The target is a bacterial methylmalonyl-CoA mutase family protein.

Target sequence, possibly a single domain: MKKYKKILLAKMGLDCHDTGIVTMAQLLRDAGFEVIYLGLHNTPEKVLRIAQDEDVSVIGISFLSGQHLVQMKKLMDLINQSQDKFIVLAGGVIPKEDIPKLLNLGVARVFGPGTMSSEIAGFIQGTL

Starting nanobody, numbered sequentially along the chain: QVQLVQSGGGLVQAGGSLRLSCAASVRDATVKVMGWYRQAPGKQRELVADINDKGETYYADSGKGRFTISRDNAKNTVYLQMNRLKPEDTAVYYCHALYLGPRWLNAWGQGTQVTVSS

Computed backbone of the complex, before any changes:
Amino acid sequence: MKKYKKILLAKMGLDCHDTGIVTMAQLLRDAGFEVIYLGLHNTPEKVLRIAQDEDVSVIGISFLSGQHLVQMKKLMDLINQSQDKFIVLAGGVIPKEDIPKLLNLGVARVFGPGTMSSEIAGFIQGTL
Amino acid sequence: QVQLVQSGGGLVQAGGSLRLSCAASVRDATVKVMGWYRQAPGKQRELVADINDKGETYYADSGKGRFTISRDNAKNTVYLQMNRLKPEDTAVYYCHALYLGPRWLNAWGQGTQVTVSS
Repeated sequence: MKKYKKILLAKMGLDCHDTGIVTMAQLLRDAGFEVIYLGLHNTPEKVLRIAQDEDVSVIGISFLSGQHLVQMKKLMDLINQSQDKFIVLAGGVIPKEDIPKLLNLGVARVFGPGTMSSEIAGFIQGTL
Repeated sequence: QVQLVQSGGGLVQAGGSLRLSCAASVRDATVKVMGWYRQAPGKQRELVADINDKGETYYADSGKGRFTISRDNAKNTVYLQMNRLKPEDTAVYYCHALYLGPRWLNAWGQGTQVTVSS
């Protein structure tokens, strides 16, 4: 692979807290990724459209306010209908009981709060 | 498609060791990550350890220093050596794989009981 891996980061739904994901975006850029952060209040449709337009390898969605199952199901349903092979990651404050549910939707890994950027970068590098 | 078949597990006294195995039967897919999650009675399923196809490992804090994961890519089989077992390691252990088929997907094994008696 000769191209930098491109990562789309976003928050979906009504979550308005983005300090952690903005910091994570910069840390991943420092690790050598091209990172596009879409900001707040993205719909699943917008996330998929931008991910396709930018030809990203990875979509990372951060959740803090509890809409993770609903929003991720919508996004994964859209991705599953397409022929795209995005690696989808979830992060933020996610109840441990919901982690298997997210994996069963097709999310590749769920990262809890306080996860070091090196762990996330290592997972992406080892999976791509 | 990936199907996971687990073996190993059982009853052991505290301080003892067990080795879990998980073989992947693979058709039209590339298995990228394999490992184990566990679920203790009344608790949630949690990641224990995994290993990618390059041999790079991750260990959750609960087993770090006591558990060793390894992988035989030719056999699509992953092994978890669990040493110095404690009663709190008692759980159903589920083999897990992340793979690329028509899309990124997760597969789970049937589960195997590990019981550590005091």

Every structure and outcome here is a computed prediction, and nothing has been measured.

## Design 1: Y58L

Problem: What happens when Y58L replaces an aromatic ring in the binder's CDR2 with leucine?

Solution: Y58L is predicted to diminish binding sharply. Tyr58 rests against target Glu119, whereas the leucine variant cannot be placed reliably on the target. Leucine may lack the reach or polar tip that this charged surface suits. The starting sequence remains the working design.

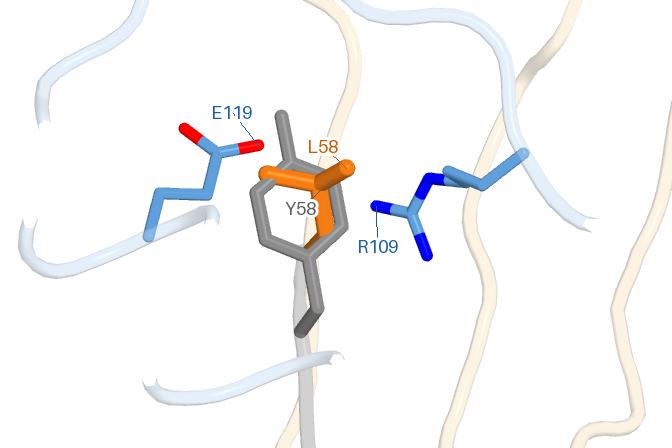
Y58L beside target Arg109 and Glu119, with the old side chain gray, the new one orange and target residues blue. Dashes in these pictures mark polar contacts in a single prediction; the description keeps to bonds found in a majority of the models.

## Design 2: K32E, D50E and N52D

Problem: How does the binder respond to K32E in CDR1 together with D50E and N52D in CDR2?

Solution: The combination is expected to reduce affinity greatly and is dropped. Beforehand, Lys32 lies against target Thr127, Asp50 forms a salt bridge with target Arg109, and Asn52 grazes target Gly126. Afterward, no convincing complex emerges. Added negative charge or a displaced salt bridge could be responsible, but the mutations cannot be judged separately.

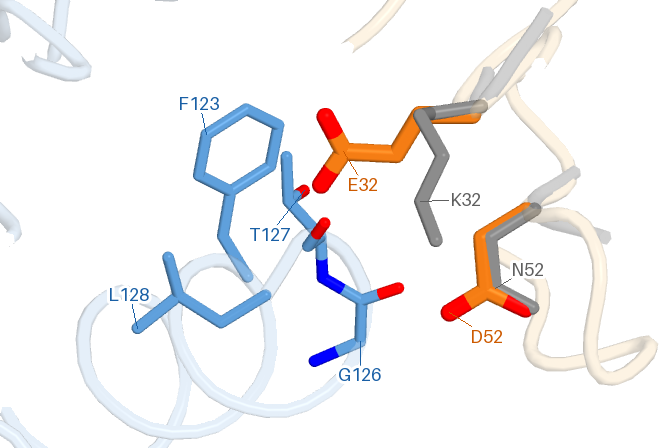
K32E and N52D, overlaid on the earlier design's pose, near target Phe123, Gly126 and Thr127.

## Design 3: R103M

Problem: What does R103M do by making a long CDR3 side chain uncharged?

Solution: It is predicted to diminish binding severely, so Arg103 stays. Arginine both touches and hydrogen-bonds to target Asn80, while methionine leaves the binding mode uncertain. Methionine's side chain cannot donate a hydrogen bond, which suggests that a donor or a positive charge matters here.

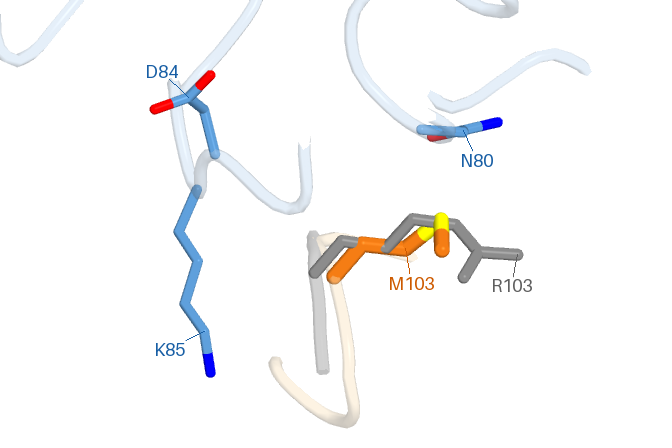
R103M with target Asn80, Asp84 and Lys85.

## Design 4: P102V

Problem: What follows when P102V removes a proline ring from CDR3?

Solution: Predicted binding is about the same, and the working design keeps Pro102. Proline and valine each only brush target Lys85, so the ring appears to contribute little to the interface.

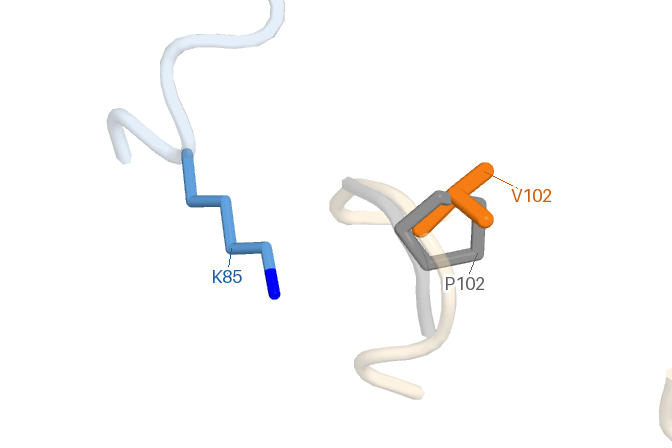
P102V next to target Lys85.

## Design 5: D53E

Problem: Does lengthening an acidic CDR2 side chain with D53E make a difference?

Solution: D53E is expected to leave affinity essentially unchanged and is not adopted. Asp53 makes only glancing contact with target Gly126, and Glu53 finds no lasting partner. There seems to be little to lose at this peripheral position.

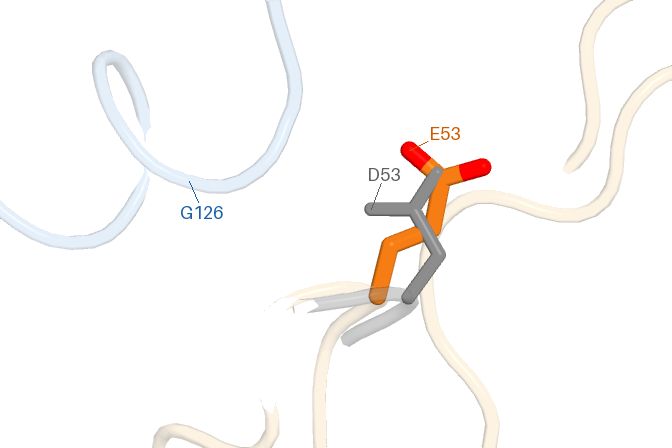
D53E next to target Gly126.

## Design 6: K32Y

Problem: How does an aromatic ring fare in CDR1, introduced by K32Y?

Solution: K32Y is expected to reduce affinity by a wide margin, so Lys32 remains. Lysine sits against target Thr127, but the tyrosine variant settles into no dependable orientation. The site may need lysine's flexibility or charge, or may lack room for a ring.

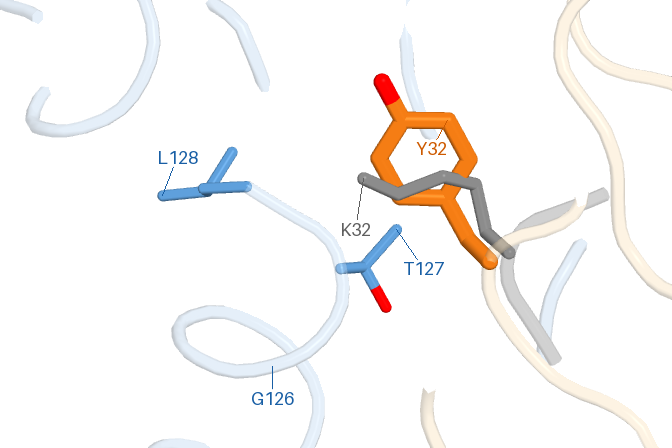
K32Y near target Gly126, Thr127 and Leu128.

## Design 7: L98Y

Problem: What comes of enlarging a hydrophobic CDR3 residue with L98Y?

Solution: Predicted affinity holds roughly steady, and Leu98 is retained. Leucine contacts target Ala108, while tyrosine also reaches target Thr127. Elsewhere, binder Leu47 gains contact with target Arg109, but binder Trp104 loses its contact with Thr127. These gains and losses may cancel.

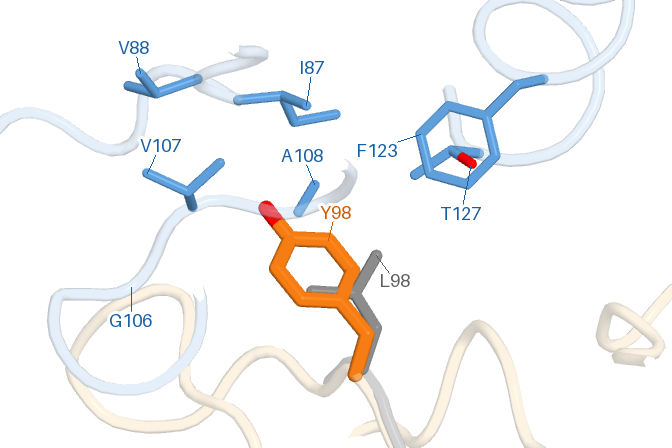
L98Y among target Ile87, Ala108, Phe123 and Thr127.

## Design 8: L98I

Problem: What if L98I changes the shape of that side chain while preserving its size?

Solution: This mutation is predicted to diminish binding and is set aside. Ile98 keeps the contact with target Ala108 and adds target Phe123, yet binder Asn106 no longer nestles against target Leu103. Isoleucine branches closer to the backbone than leucine or tyrosine, which may shift the loop unfavorably.

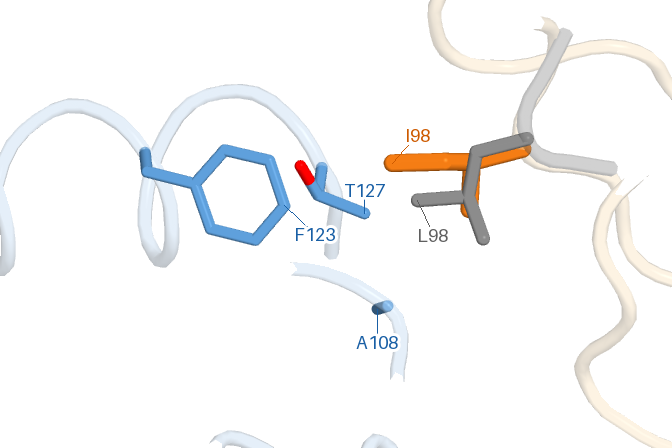
L98I with target Ala108, Phe123 and Thr127.

## Design 9: Y58R, R103K and L105R

Problem: What is the effect of combining Y58R in CDR2 with R103K and L105R in CDR3?

Solution: Together they are expected to enhance affinity, and all three enter the working design. Where Arg103 hydrogen-bonds to target Asn80, Lys103 still touches that residue but bonds to the backbone of target Ile79, Ser82 and Asp84. Arg105 takes over the hydrogen bond to Asn80, replacing a leucine with no stable contact. Lysine's compact charged tip suits backbone carbonyls, so this network may explain the gain, though no mutation is tested alone.

Arg58 trades tyrosine's contact with target Glu119 for one with target Arg109, despite their like charges. Binder Lys32 also gains a hydrogen bond to the backbone of target Thr127, while binder Gln44 and Trp104 lose packing against target Lys96 and Lys85, respectively.

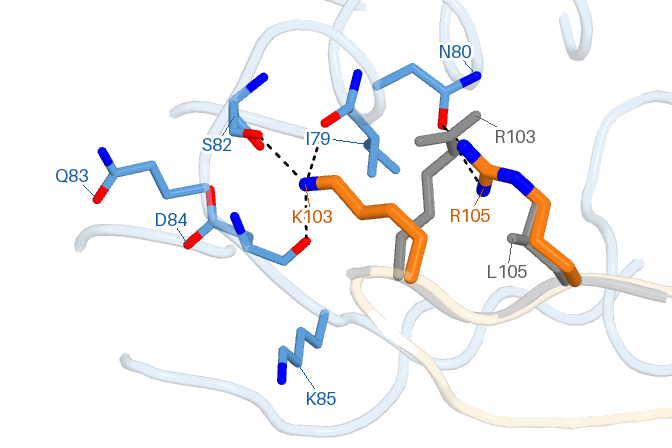
R103K and L105R near target Ile79, Asn80, Ser82 and Asp84.

## Design 10: H96Y, W104Q and R105E

Problem: How do the CDR3 mutations H96Y, W104Q and R105E act together?

Solution: They are predicted to diminish binding drastically, and none is kept. In the working design, His96 skims target Leu103 and Arg105 hydrogen-bonds to target Asn80. Trp104 bonds to the backbone of target Lys85 and leans on target Ile87 and Thr127. The variant has no well-defined placement. Losing the large ring or reversing the charge could explain this, and H96Y may also contribute.

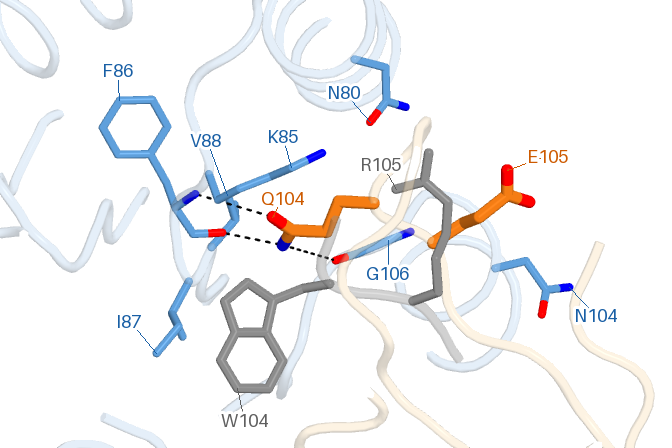
W104Q and R105E near target Asn80, Lys85 and Ile87.

## Design 11: L100D

Problem: What happens when L100D swaps a CDR3 leucine for an acid?

Solution: L100D is predicted to boost binding and joins the working design. Leu100 merely rests against target Lys85, whereas Asp100 forms a salt bridge with it. The backbone of binder Gly101 gains a hydrogen bond to the same lysine, and binder Trp104 switches from bonding with its backbone to packing against it. Pairing the lysine's charge is the likely source of the gain.

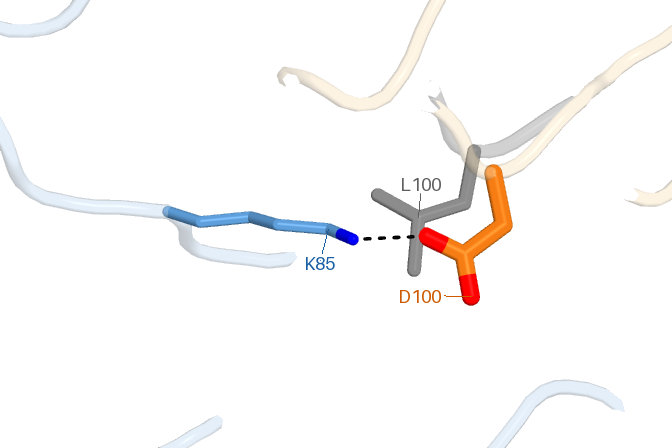
L100D beside target Lys85.

## Design 12: V33L

Problem: What does one extra carbon in CDR1, added by V33L, change?

Solution: The mutation is expected to enhance affinity and is carried forward. Val33 scarcely reaches target Arg109 and Phe123, while Leu33 fits against target Thr127. Binder Asn52 now touches and hydrogen-bonds to Thr127 as well. Binder Lys32 moves from that threonine to target Leu128, and binder Trp104 also loses contact with Thr127. The longer side chain probably fills space and helps its neighbors settle around the target's C-terminal end.

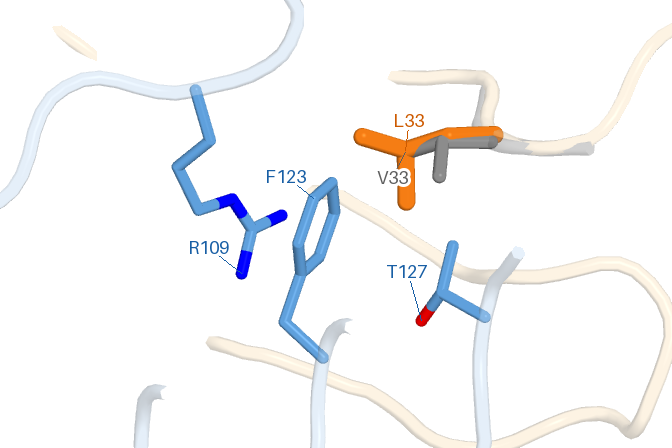
V33L with target Arg109, Phe123 and Thr127.

## Design 13: K32H, K103E and N106D

Problem: How does the working design respond to K32H in CDR1 plus K103E and N106D in CDR3?

Solution: This set is expected to reduce affinity steeply and is discarded. It alters the contact of Lys32 with target Leu128, the bonds from Lys103 to the backbone of target Ile79, Ser82 and Asp84, and those from Asn106 to the backbone of target Leu103 and Val107. No credible binding mode remains. Carboxylates cannot donate hydrogen bonds to carbonyls, a plausible cause, although each mutation's share is unknown.

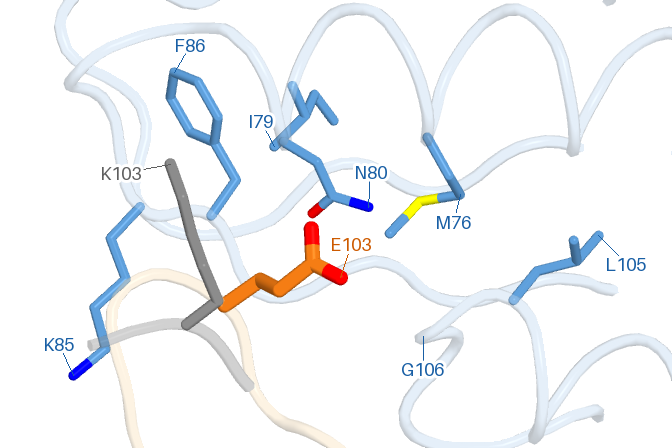
K103E, overlaid on the earlier design's pose, near target Ile79, Asn80 and Lys85.

## Design 14: K103Y

Problem: What results from placing tyrosine in CDR3 with K103Y alone?

Solution: K103Y is predicted to diminish binding greatly, so Lys103 stays. Lysine engages the backbone of target Ile79, Ser82 and Asp84, but with tyrosine the complex cannot be modelled with confidence. As with methionine earlier, the result suggests that this site favors a flexible, positively charged donor.

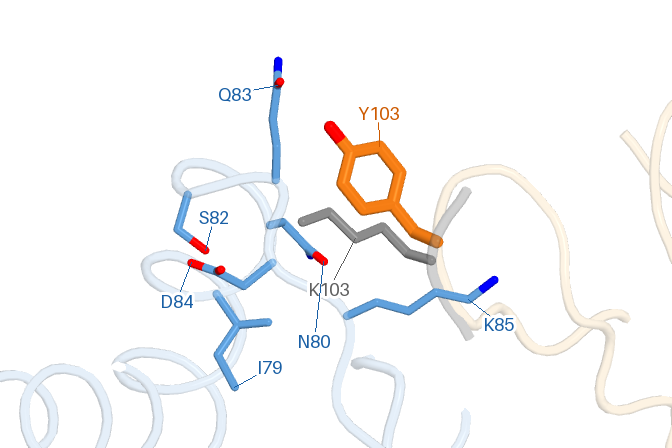
K103Y near target Ile79, Asn80, Ser82 and Asp84.

## Design 15: R58Q

Problem: What happens when R58Q removes a positive charge from CDR2?

Solution: R58Q is expected to reduce affinity, and the working design retains Arg58. Arginine lies close to the similarly charged target Arg109, which glutamine hardly contacts. Relieving repulsion would ordinarily help, so the contacts do not explain this result.

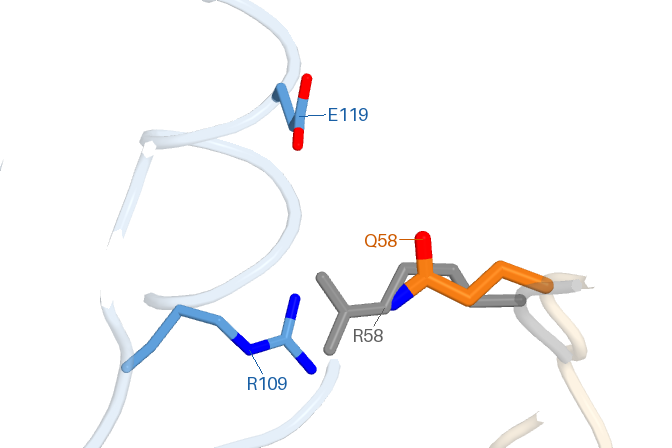
R58Q with target Arg109 and Glu119.

## Design 16: P102N

Problem: How does a polar replacement for the CDR3 proline, P102N, compare?

Solution: No appreciable change in binding is predicted, and Pro102 stays. Asparagine, like proline and valine, only grazes target Lys85, consistent with a tolerant position.

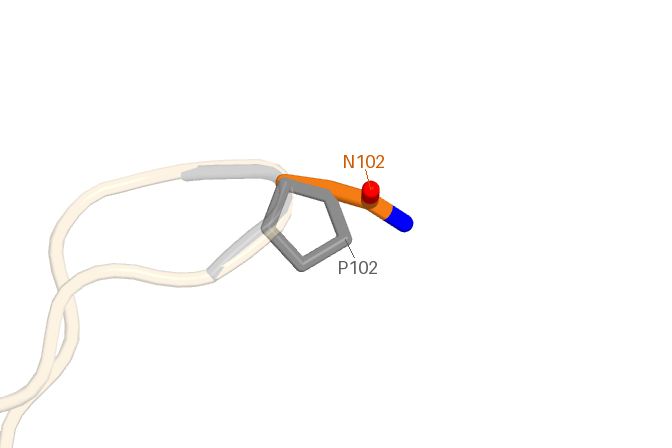
P102N, with no target residue close enough to be drawn.

## What the predictions favor

The best design overall carries V33L, Y58R, L100D, R103K and L105R. Its interface is modelled with confidence, and together these mutations are expected to enhance affinity greatly over the starting nanobody.

Final sequence: QVQLVQSGGGLVQAGGSLRLSCAASVRDATVKLMGWYRQAPGKQRELVADINDKGETRYADSGKGRFTISRDNAKNTVYLQMNRLKPEDTAVYYCHALYDGPKWRNAWGQGTQVTVSS

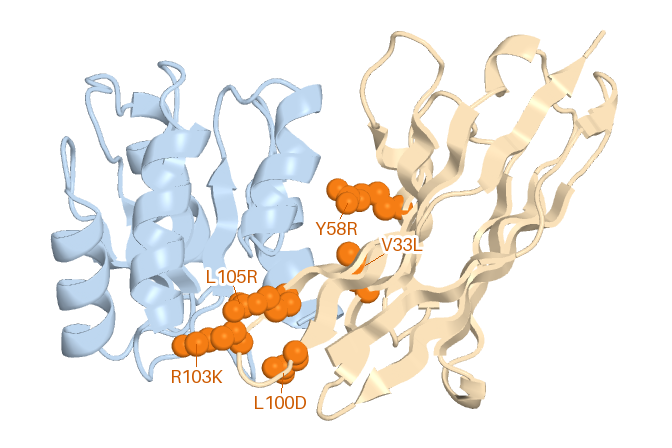
The whole final complex, with the target pale blue, the binder pale orange and side chains that differ from the start as orange spheres.

In CDR3, the predictions favor polar groups matched to the target stretch from Ile79 to Lys85. That means an acid at binder position 100 for target Lys85 and a positively charged donor at 103, best seen as lysine bonding to the backbone while binder Arg105 engages target Asn80. Hydrophobic contact comes from binder Leu98 on target Ala108 and Phe123, Trp104 on target Ile87, and framework Trp108 on target Pro100 and Leu103. Binder Asn106 adds hydrogen bonds to the target backbone.

In the binder's other loops, the predictions favor leucine at 33 against target Thr127, lysine at 32, and arginine over glutamine at 58, with the salt bridge from Asp50 to target Arg109 preserved. Binder positions 53 and 102 tolerate the replacements tried.

The predictions argue against uncharged residues at binder position 103, tyrosine at 32, leucine at 58 and isoleucine at 98. They also disfavor the combinations that put acids in place of binder Lys32, Lys103 or Arg105. Added negative charge is predicted to help only where it meets a positive partner.